Engineer: The target is the ferric uptake regulation protein from Alphaproteobacteria: MDIESLCAENGLRLTKPRRVILQVLSSMEDHPDALELHRRVAEIDPGIALATIYRTLRLLEEKGILEKHKFGDGPARFESADHPHHDHLIDVDTGDVIEFRSDEIERLQEEIARKHGFSIVSHKLEIYVKRRQ

The starting binder is: MSFEEAFEKYKDDDDALLDEAFKIIKKEGLEAAISFLYVALENGVDDEKALEFYEPMLDFYEDNR

Structure prediction before any mutation:
């Protein structure tokens, strides 16, 4: 989906700074925090303030375009909301985030909810790990 | 600079205003955000706009506490 269509569909006014921020966001394949996003954005336009990053991230999260994750005590991290559902392994020594999906876990979650008389609306699973020695 | 000075200097540049507020919040803590909001209201910012400033300030504070 192009940037102009995304903005129109979500009622976002496309400003020059927002265009740069969205370009950076559309190319990311990792889970950067706001400071790293600002660093990447500044490589394109050094005049874009950190505050502009925070305001834009909040707006995109509210519109459902980004997902915000808080893993432990570190700063919030971001990823595109348009990816298929996945869960996260978090390496507690490095902060690395590994995406995964397990059909076996999904079936078990559904079974547990059904046994208690519920249907699942959504879930999040974060597994904190260390490398094996 | 003070919040009053920042509003005078950057009255039409919300990002510059908020970036200055971030510097003060980093130095003085979240209570400075409340002071910023009072100054914003005194300078004619309505309640809806003030909330748009507050939410990013809270996010920044939580990232850096």
């Amino acid at each position: 989906m192009d940037i102009e269509s995304l903005c129109a569909e979500n009622g976002l006014r496309l400003t020059k700074p927002r265009r740069v921020i969205l370009q950076v966001l559309s190319s990311m394949e990792d889970h950067p925090d706001a400071l790293e996003l600002h660093r990447r954005v500044a490589e394109i336009d050094p005049g874009i303030a950190l505050a502009t990053i925070y305001r834009t991230l909040r707006l995109l999260e509210e519109k459902g375009i980004l997902e915000k994750h808080k893993f432990g005590d570190g700063p919030a991290r971001f990823e595109s909301a348009d990816h298929p559902h996945h869960d996260h392994l978090i390496d507690v020594d490095t902060g690395d985030v590994i995406e995964f999906r397990s059909d076996e876990i999904e079936r078990l979650q559904e079974e547990i909810a059904r046994k208690h008389g519920f249907s699942i609306v959504s879930h999040k699973l974060e597994i904190y790990v260390k490398r094996r020695q | 600079m003070s919040f009053e000075e920042a509003f005078e200097k950057y009255k039409d540049d919300d990002d510059a205003l908020l970036d200055e507020a971030f510097k003060i919040i980093k130095k003085e803590g979240l209570e400075a955000a409340i002071s910023f909001l009072y100054v914003a209201l005194e300078n004619g910012v309505d309640d809806e706009k003030a909330l748009e400033f507050y939410e990013p300030m809270l996010d920044f504070y939580e990232d850096n506490r």

Analyst: Every structure and binding effect here is a computed estimate, not a measurement.

Engineer: The starting binder is the template. What about D14P, D19N and D59E? Its D14 grazes target R55, D19 touches A49, and D59 contacts Y54 and forms salt bridges with R58 and K68.

Analyst: That variant is predicted to diminish binding. It has no reliable pose, so the responsible swap is unclear.

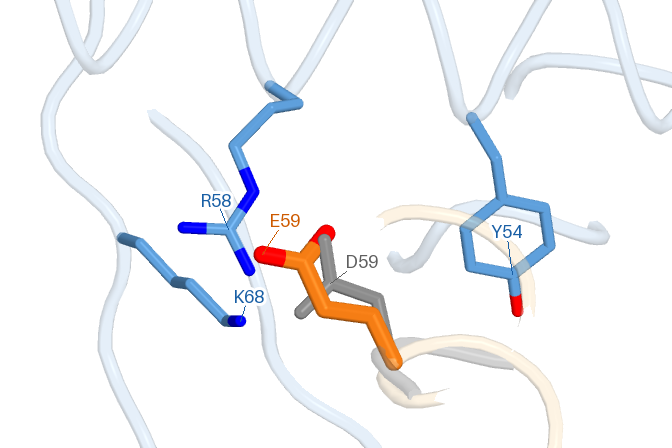
D59E overlaid on the template's pose near target Y54, R58 and K68, with old side chains gray, new ones orange and target residues blue. Dashes in these pictures mark polar contacts in a single prediction; a bond that most other predictions lack is treated as absent in the text.

Engineer: And D14F, D15E and P56N? Binder D15 hydrogen-bonds to target T52 and pairs with R55, which P56 touches and D14 skims.

Analyst: These are expected to reduce affinity, and docking becomes uncertain. Disturbing R55's surroundings may be the cause.

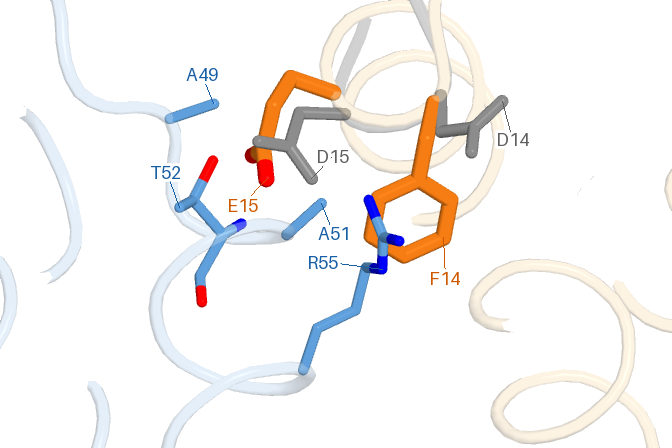
D15E and D14F overlaid on the template's pose near target T52 and R55.

Engineer: What does D59Y do alone, replacing the aspartate beside target Y54, R58 and K68?

Analyst: It is predicted to diminish binding. No dependable pose emerges, plausibly because a bulky, neutral ring cannot replace a compact acid between positive charges.

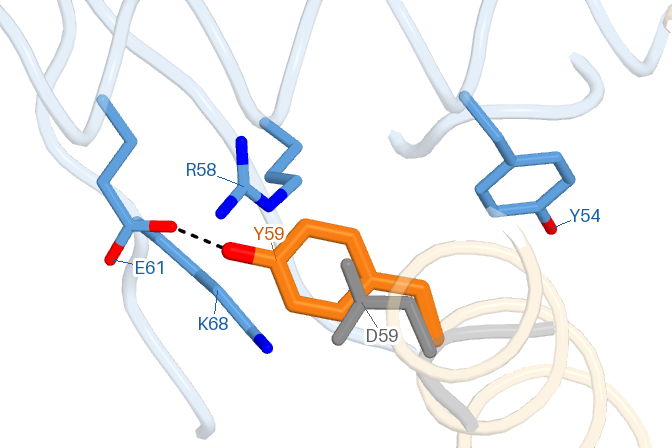
D59Y with target Y54, R58 and K68.

Engineer: Take D15L, F22V and E55W. Binder D15 holds target T52 and R55, F22 rests against L50, A51 and Y54, and E55 touches R58 near negatively charged E62.

Analyst: Together they are expected to reduce affinity. Placement is unresolved; losing D15's polar bonds or F22's ring could each matter.

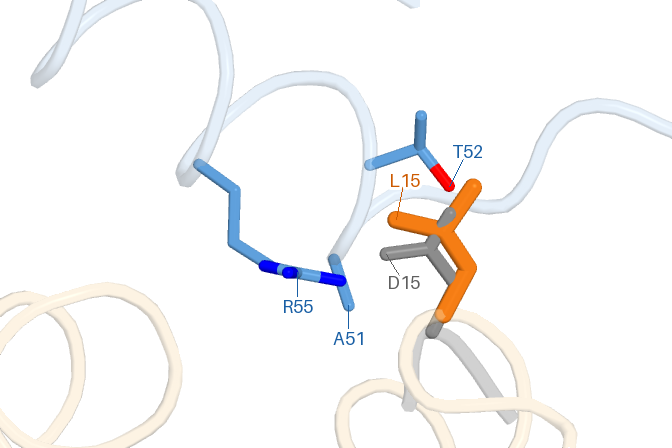
D15L overlaid on the template's pose near target A51, T52 and R55.

Engineer: How about D14W, D59N and D63M? Besides D14 near target R55 and D59's salt bridges, this changes D63, which touches P75 and hydrogen-bonds to Y54 and A76's backbone.

Analyst: The variant is predicted to diminish binding, with no trustworthy pose. Removing acids facing a positive surface is a plausible reason.

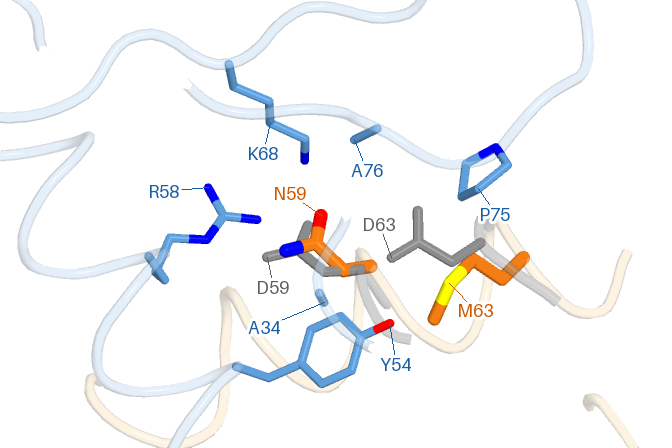
D63M and D59N overlaid on the template's pose near target Y54, R58, K68 and A76.

Engineer: What about P56L? That proline, in the binder's fourth helix, touches target R55.

Analyst: It is expected to enhance affinity greatly, and becomes the template. Leucine reaches Y54, R55 and R58, while binder E55 gains a salt bridge with R58 and escapes E62. Leucine probably covers the ring and the arginines' hydrocarbon stems better, and restores the helical backbone hydrogen bond that proline cannot donate.

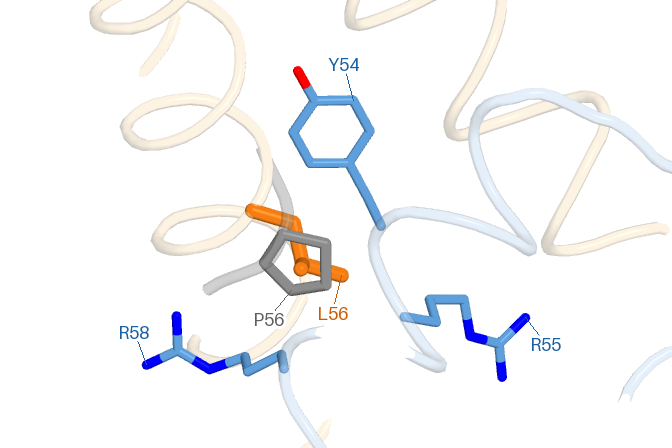
P56L with target Y54, R55 and R58.

Engineer: And F7Y, D14P and Y61W? Binder F7 and Y61 have no consistent target contact, and D14 brushes R55.

Analyst: They are predicted to diminish binding sharply. The pose becomes unreliable, which those sparse contacts don't explain.

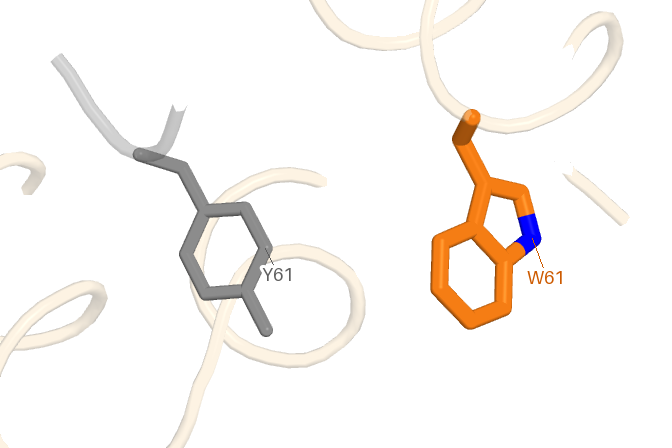
Y61W overlaid on the template's pose, with no target residue close enough to draw.

Engineer: What of L18F? This leucine in the binder's second helix sits against target A51 and R55.

Analyst: That swap is expected to reduce affinity substantially. No clear docking remains, suggesting the space is too tight for a rigid ring.

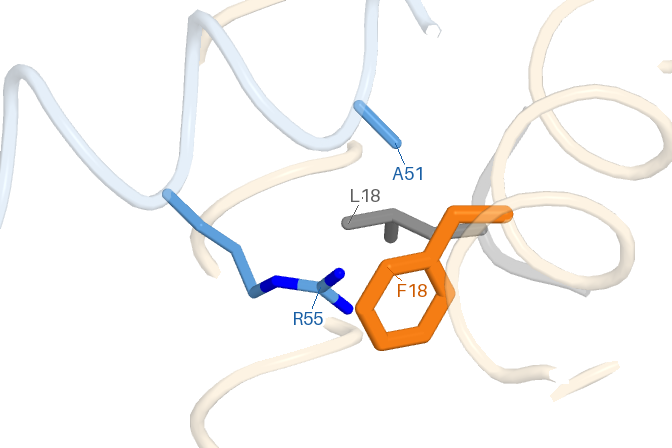
L18F with target A51 and R55.

Engineer: Consider D19Q, K23D and K26R. Binder D19 now hydrogen-bonds to target A51's backbone; neither lysine makes lasting contact.

Analyst: This variant is predicted to boost binding and takes over as template. Q19 keeps that bond and touches A49 and A51, R26 skims L50, and D23 stays clear. Binder D14 and E52 gain salt bridges with R55, though D63 lies less closely against Y54. Glutamine's reach may help, but no swap is isolated.

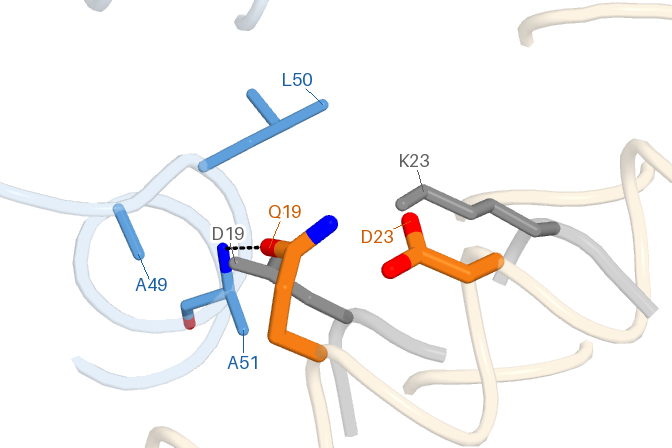
D19Q and K23D with target A49, L50 and A51.

Engineer: What about K49L, A50G and E55D? Binder K49 and A50 lack regular target contacts, while E55 pairs with R58.

Analyst: They are expected to enhance affinity, so the template adopts them. D55 retains the salt bridge, L49 grazes R55, and G50 remains out of contact. Binder E52 now touches R58, and F53 touches R55. The helix may sit closer to these arginines, though the credit cannot be divided.

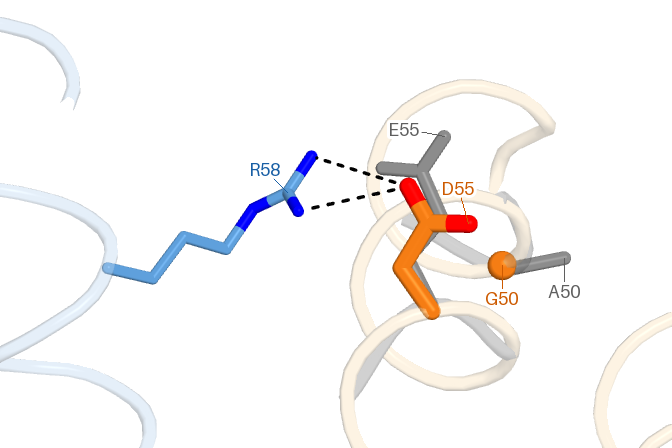
E55D and A50G with target R58.

Engineer: And D14N, E52L and F60Y? Binder D14 and E52 pair with target R55, E52 also meets R58, and F60 covers L50 and Y54.

Analyst: Here the swaps are predicted to diminish binding greatly. N14 and L52 only brush the arginines, and Y60 loses L50. Binder Q19 leaves A49 and F53 leaves R55, though D59 regains its R58 salt bridge. Lost charge pairing and poorer nonpolar coverage may both contribute.

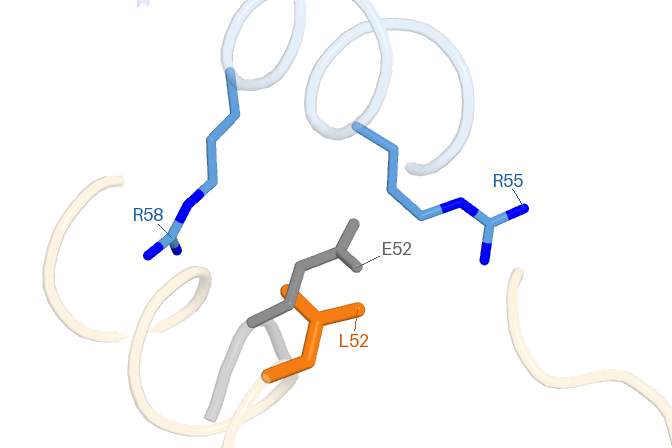
E52L with target R55 and R58.

Engineer: How do F22E, E52N and F60L fare? Binder F22 lies against target A51 and Y54, F60 against L50 and Y54, and E52 against both arginines.

Analyst: They are expected to reduce affinity markedly, leaving no credible pose. Stripping the rings from around Y54 and neutralizing E52 are both plausible causes.

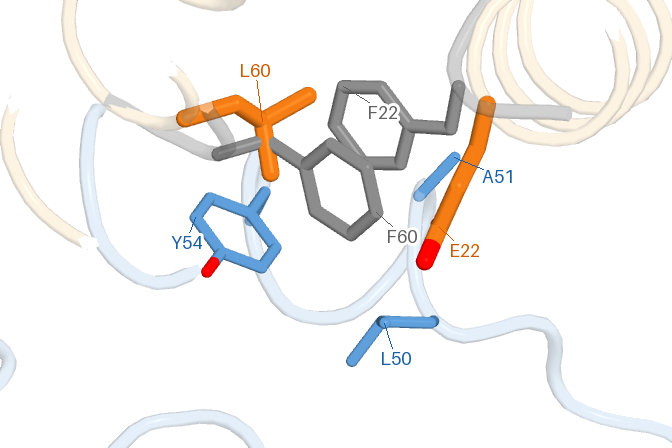
F22E and F60L overlaid on the template's pose near target L50, A51 and Y54.

Engineer: Take L18S, F53Y and L56Y. All these binder positions touch target R55; L18 also meets A51, and L56 meets Y54 and R58.

Analyst: The combination is predicted to diminish binding severely. Docking is uncertain, but serine could leave a cavity while the tyrosines crowd the interface.

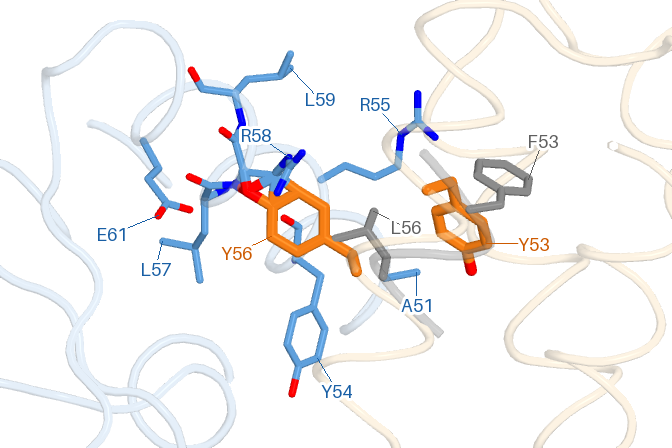
L56Y and F53Y with target Y54, R55 and R58.

Engineer: What about F3H, in the binder's first helix, where phenylalanine has no stable target contact?

Analyst: Predicted binding is essentially unchanged, and the template stays. Histidine likewise makes no lasting contact, which probably explains the tolerance.

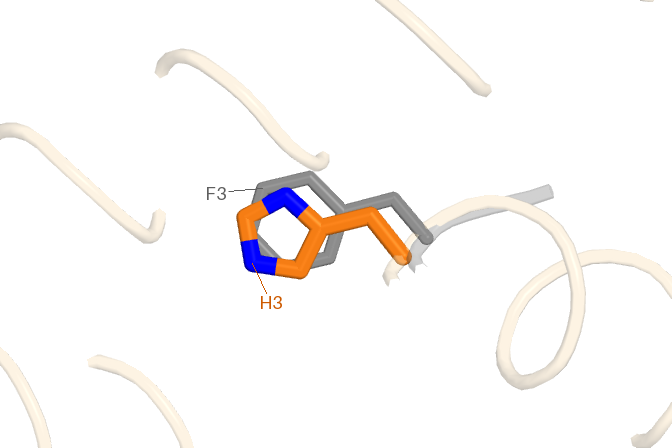
F3H, with no target residue close enough to draw.

Engineer: And F7Y alone, also off the interface in that helix?

Analyst: It is expected to leave affinity about level, and is not kept. Tyrosine stays clear of the target too, so its hydroxyl apparently adds nothing.

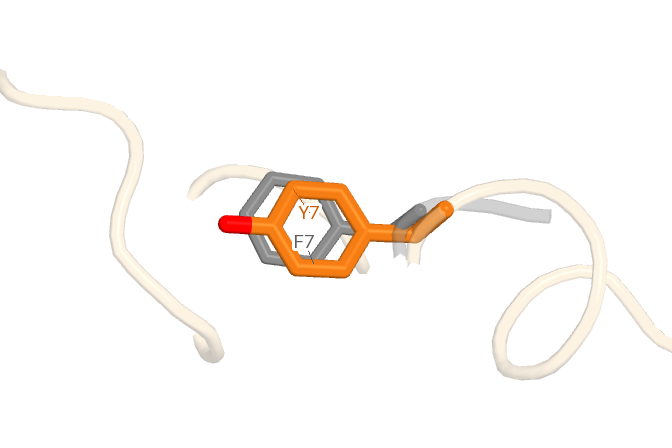
F7Y, with no target residue close enough to draw.

Engineer: Consider Q19F, F22E and N64F. Binder Q19 touches target A49 and hydrogen-bonds to the L50 and A51 backbone, F22 meets A51 and Y54, and N64 grazes Y54.

Analyst: These are expected to reduce affinity steeply. No pose is dependable; phenylalanine cannot supply glutamine's hydrogen bonds, and E22 probably suits the nonpolar patch poorly.

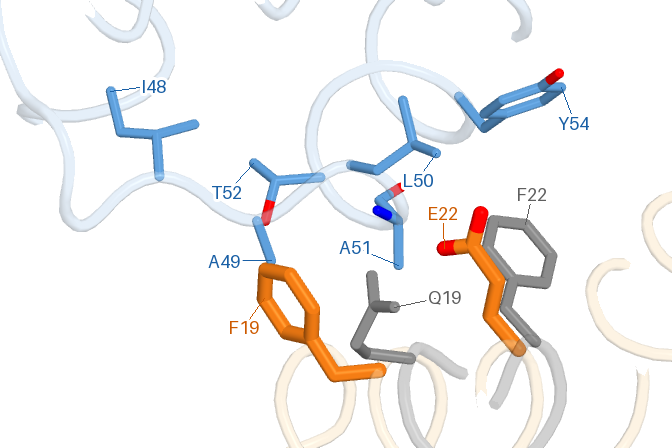
Q19F and F22E overlaid on the template's pose near target A49, L50, A51 and Y54.

Engineer: What about D15E, E52D and D55N? Binder D15 bonds to target T52 and R55, E52 pairs with R55, and D55 with R58.

Analyst: The variant is predicted to diminish binding. Those salt bridges vanish, although E15 still holds T52 and N55 touches R58. D52 sits near the target's like-charged E62. Binder L18 and F53 lose R55, while D59 pairs with R58 and D63 settles against Y54. Side-chain length seems to matter alongside charge.

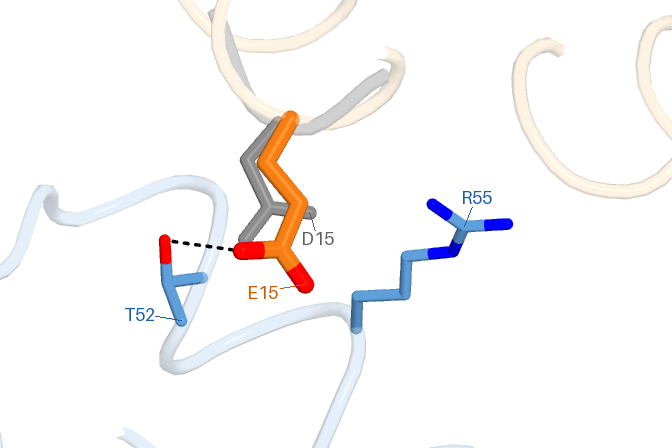
D15E with target T52 and R55.

Engineer: And D14P alone, where the binder's aspartate pairs with target R55?

Analyst: Expected affinity hardly moves, and the template stands. Proline only skims R55, so this salt bridge looks dispensable, perhaps because D15 and E52 also serve that arginine. With F7Y also neutral, suspicion for their earlier joint loss falls on Y61W, although the template differed then.

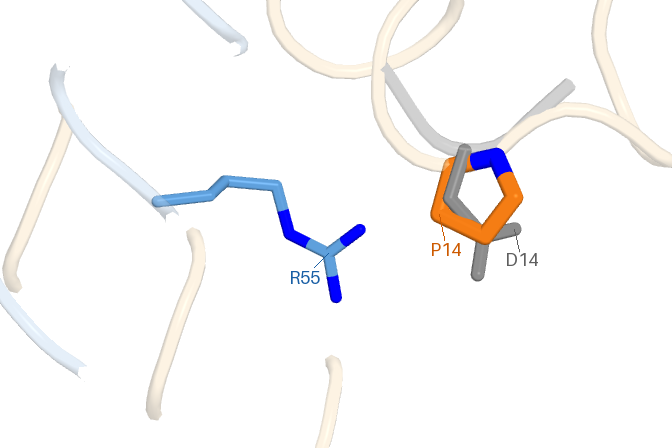
D14P with target R55.

Engineer: Which design comes out best?

Analyst: The template carrying D19Q, K23D, K26R, K49L, A50G, E55D and P56L has a confidently modelled interface and is expected to enhance affinity greatly over the start: MSFEEAFEKYKDDDDALLQEAFDIIRKEGLEAAISFLYVALENGVDDELGLEFYDLMLDFYEDNR

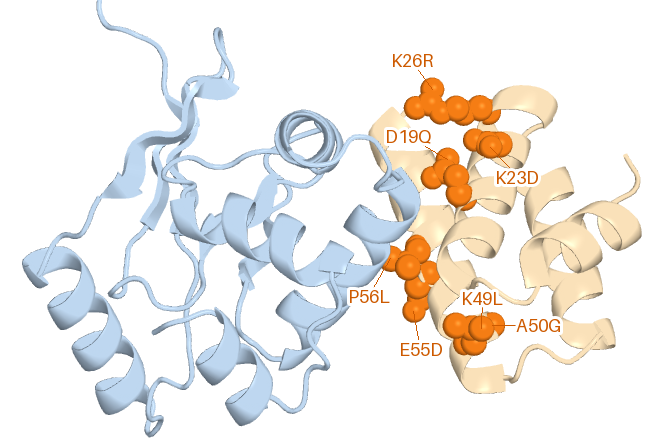
The final complex, with the target pale blue, the binder pale orange and side chains changed from the start as orange spheres.

Engineer: What does this target want from a binder?

Analyst: The predictions favor a nonpolar center bordered by acids, presented by the binder's second and fourth helices. Binder L18 and L56 fit against the target helix carrying A51, Y54, R55 and R58; these have the clearest single-swap support, along with D59 beside K68.

Grouped swaps and modelled contacts suggest keeping the rings of F22 and F60 around target Y54, and F53 against R55. They also favor D15 and E52 for R55, D55 for R58, and hydrogen bonds from Q19 to the L50 and A51 backbone and from D63 to Y54 and A76.

Binder positions 3, 7 and 14 tolerate the single swaps tried. The predictions argue against proline at 56, aromatic bulk at 18 or 59 and, less conclusively, charge at 22 or neutralizing or resizing several interface acids together.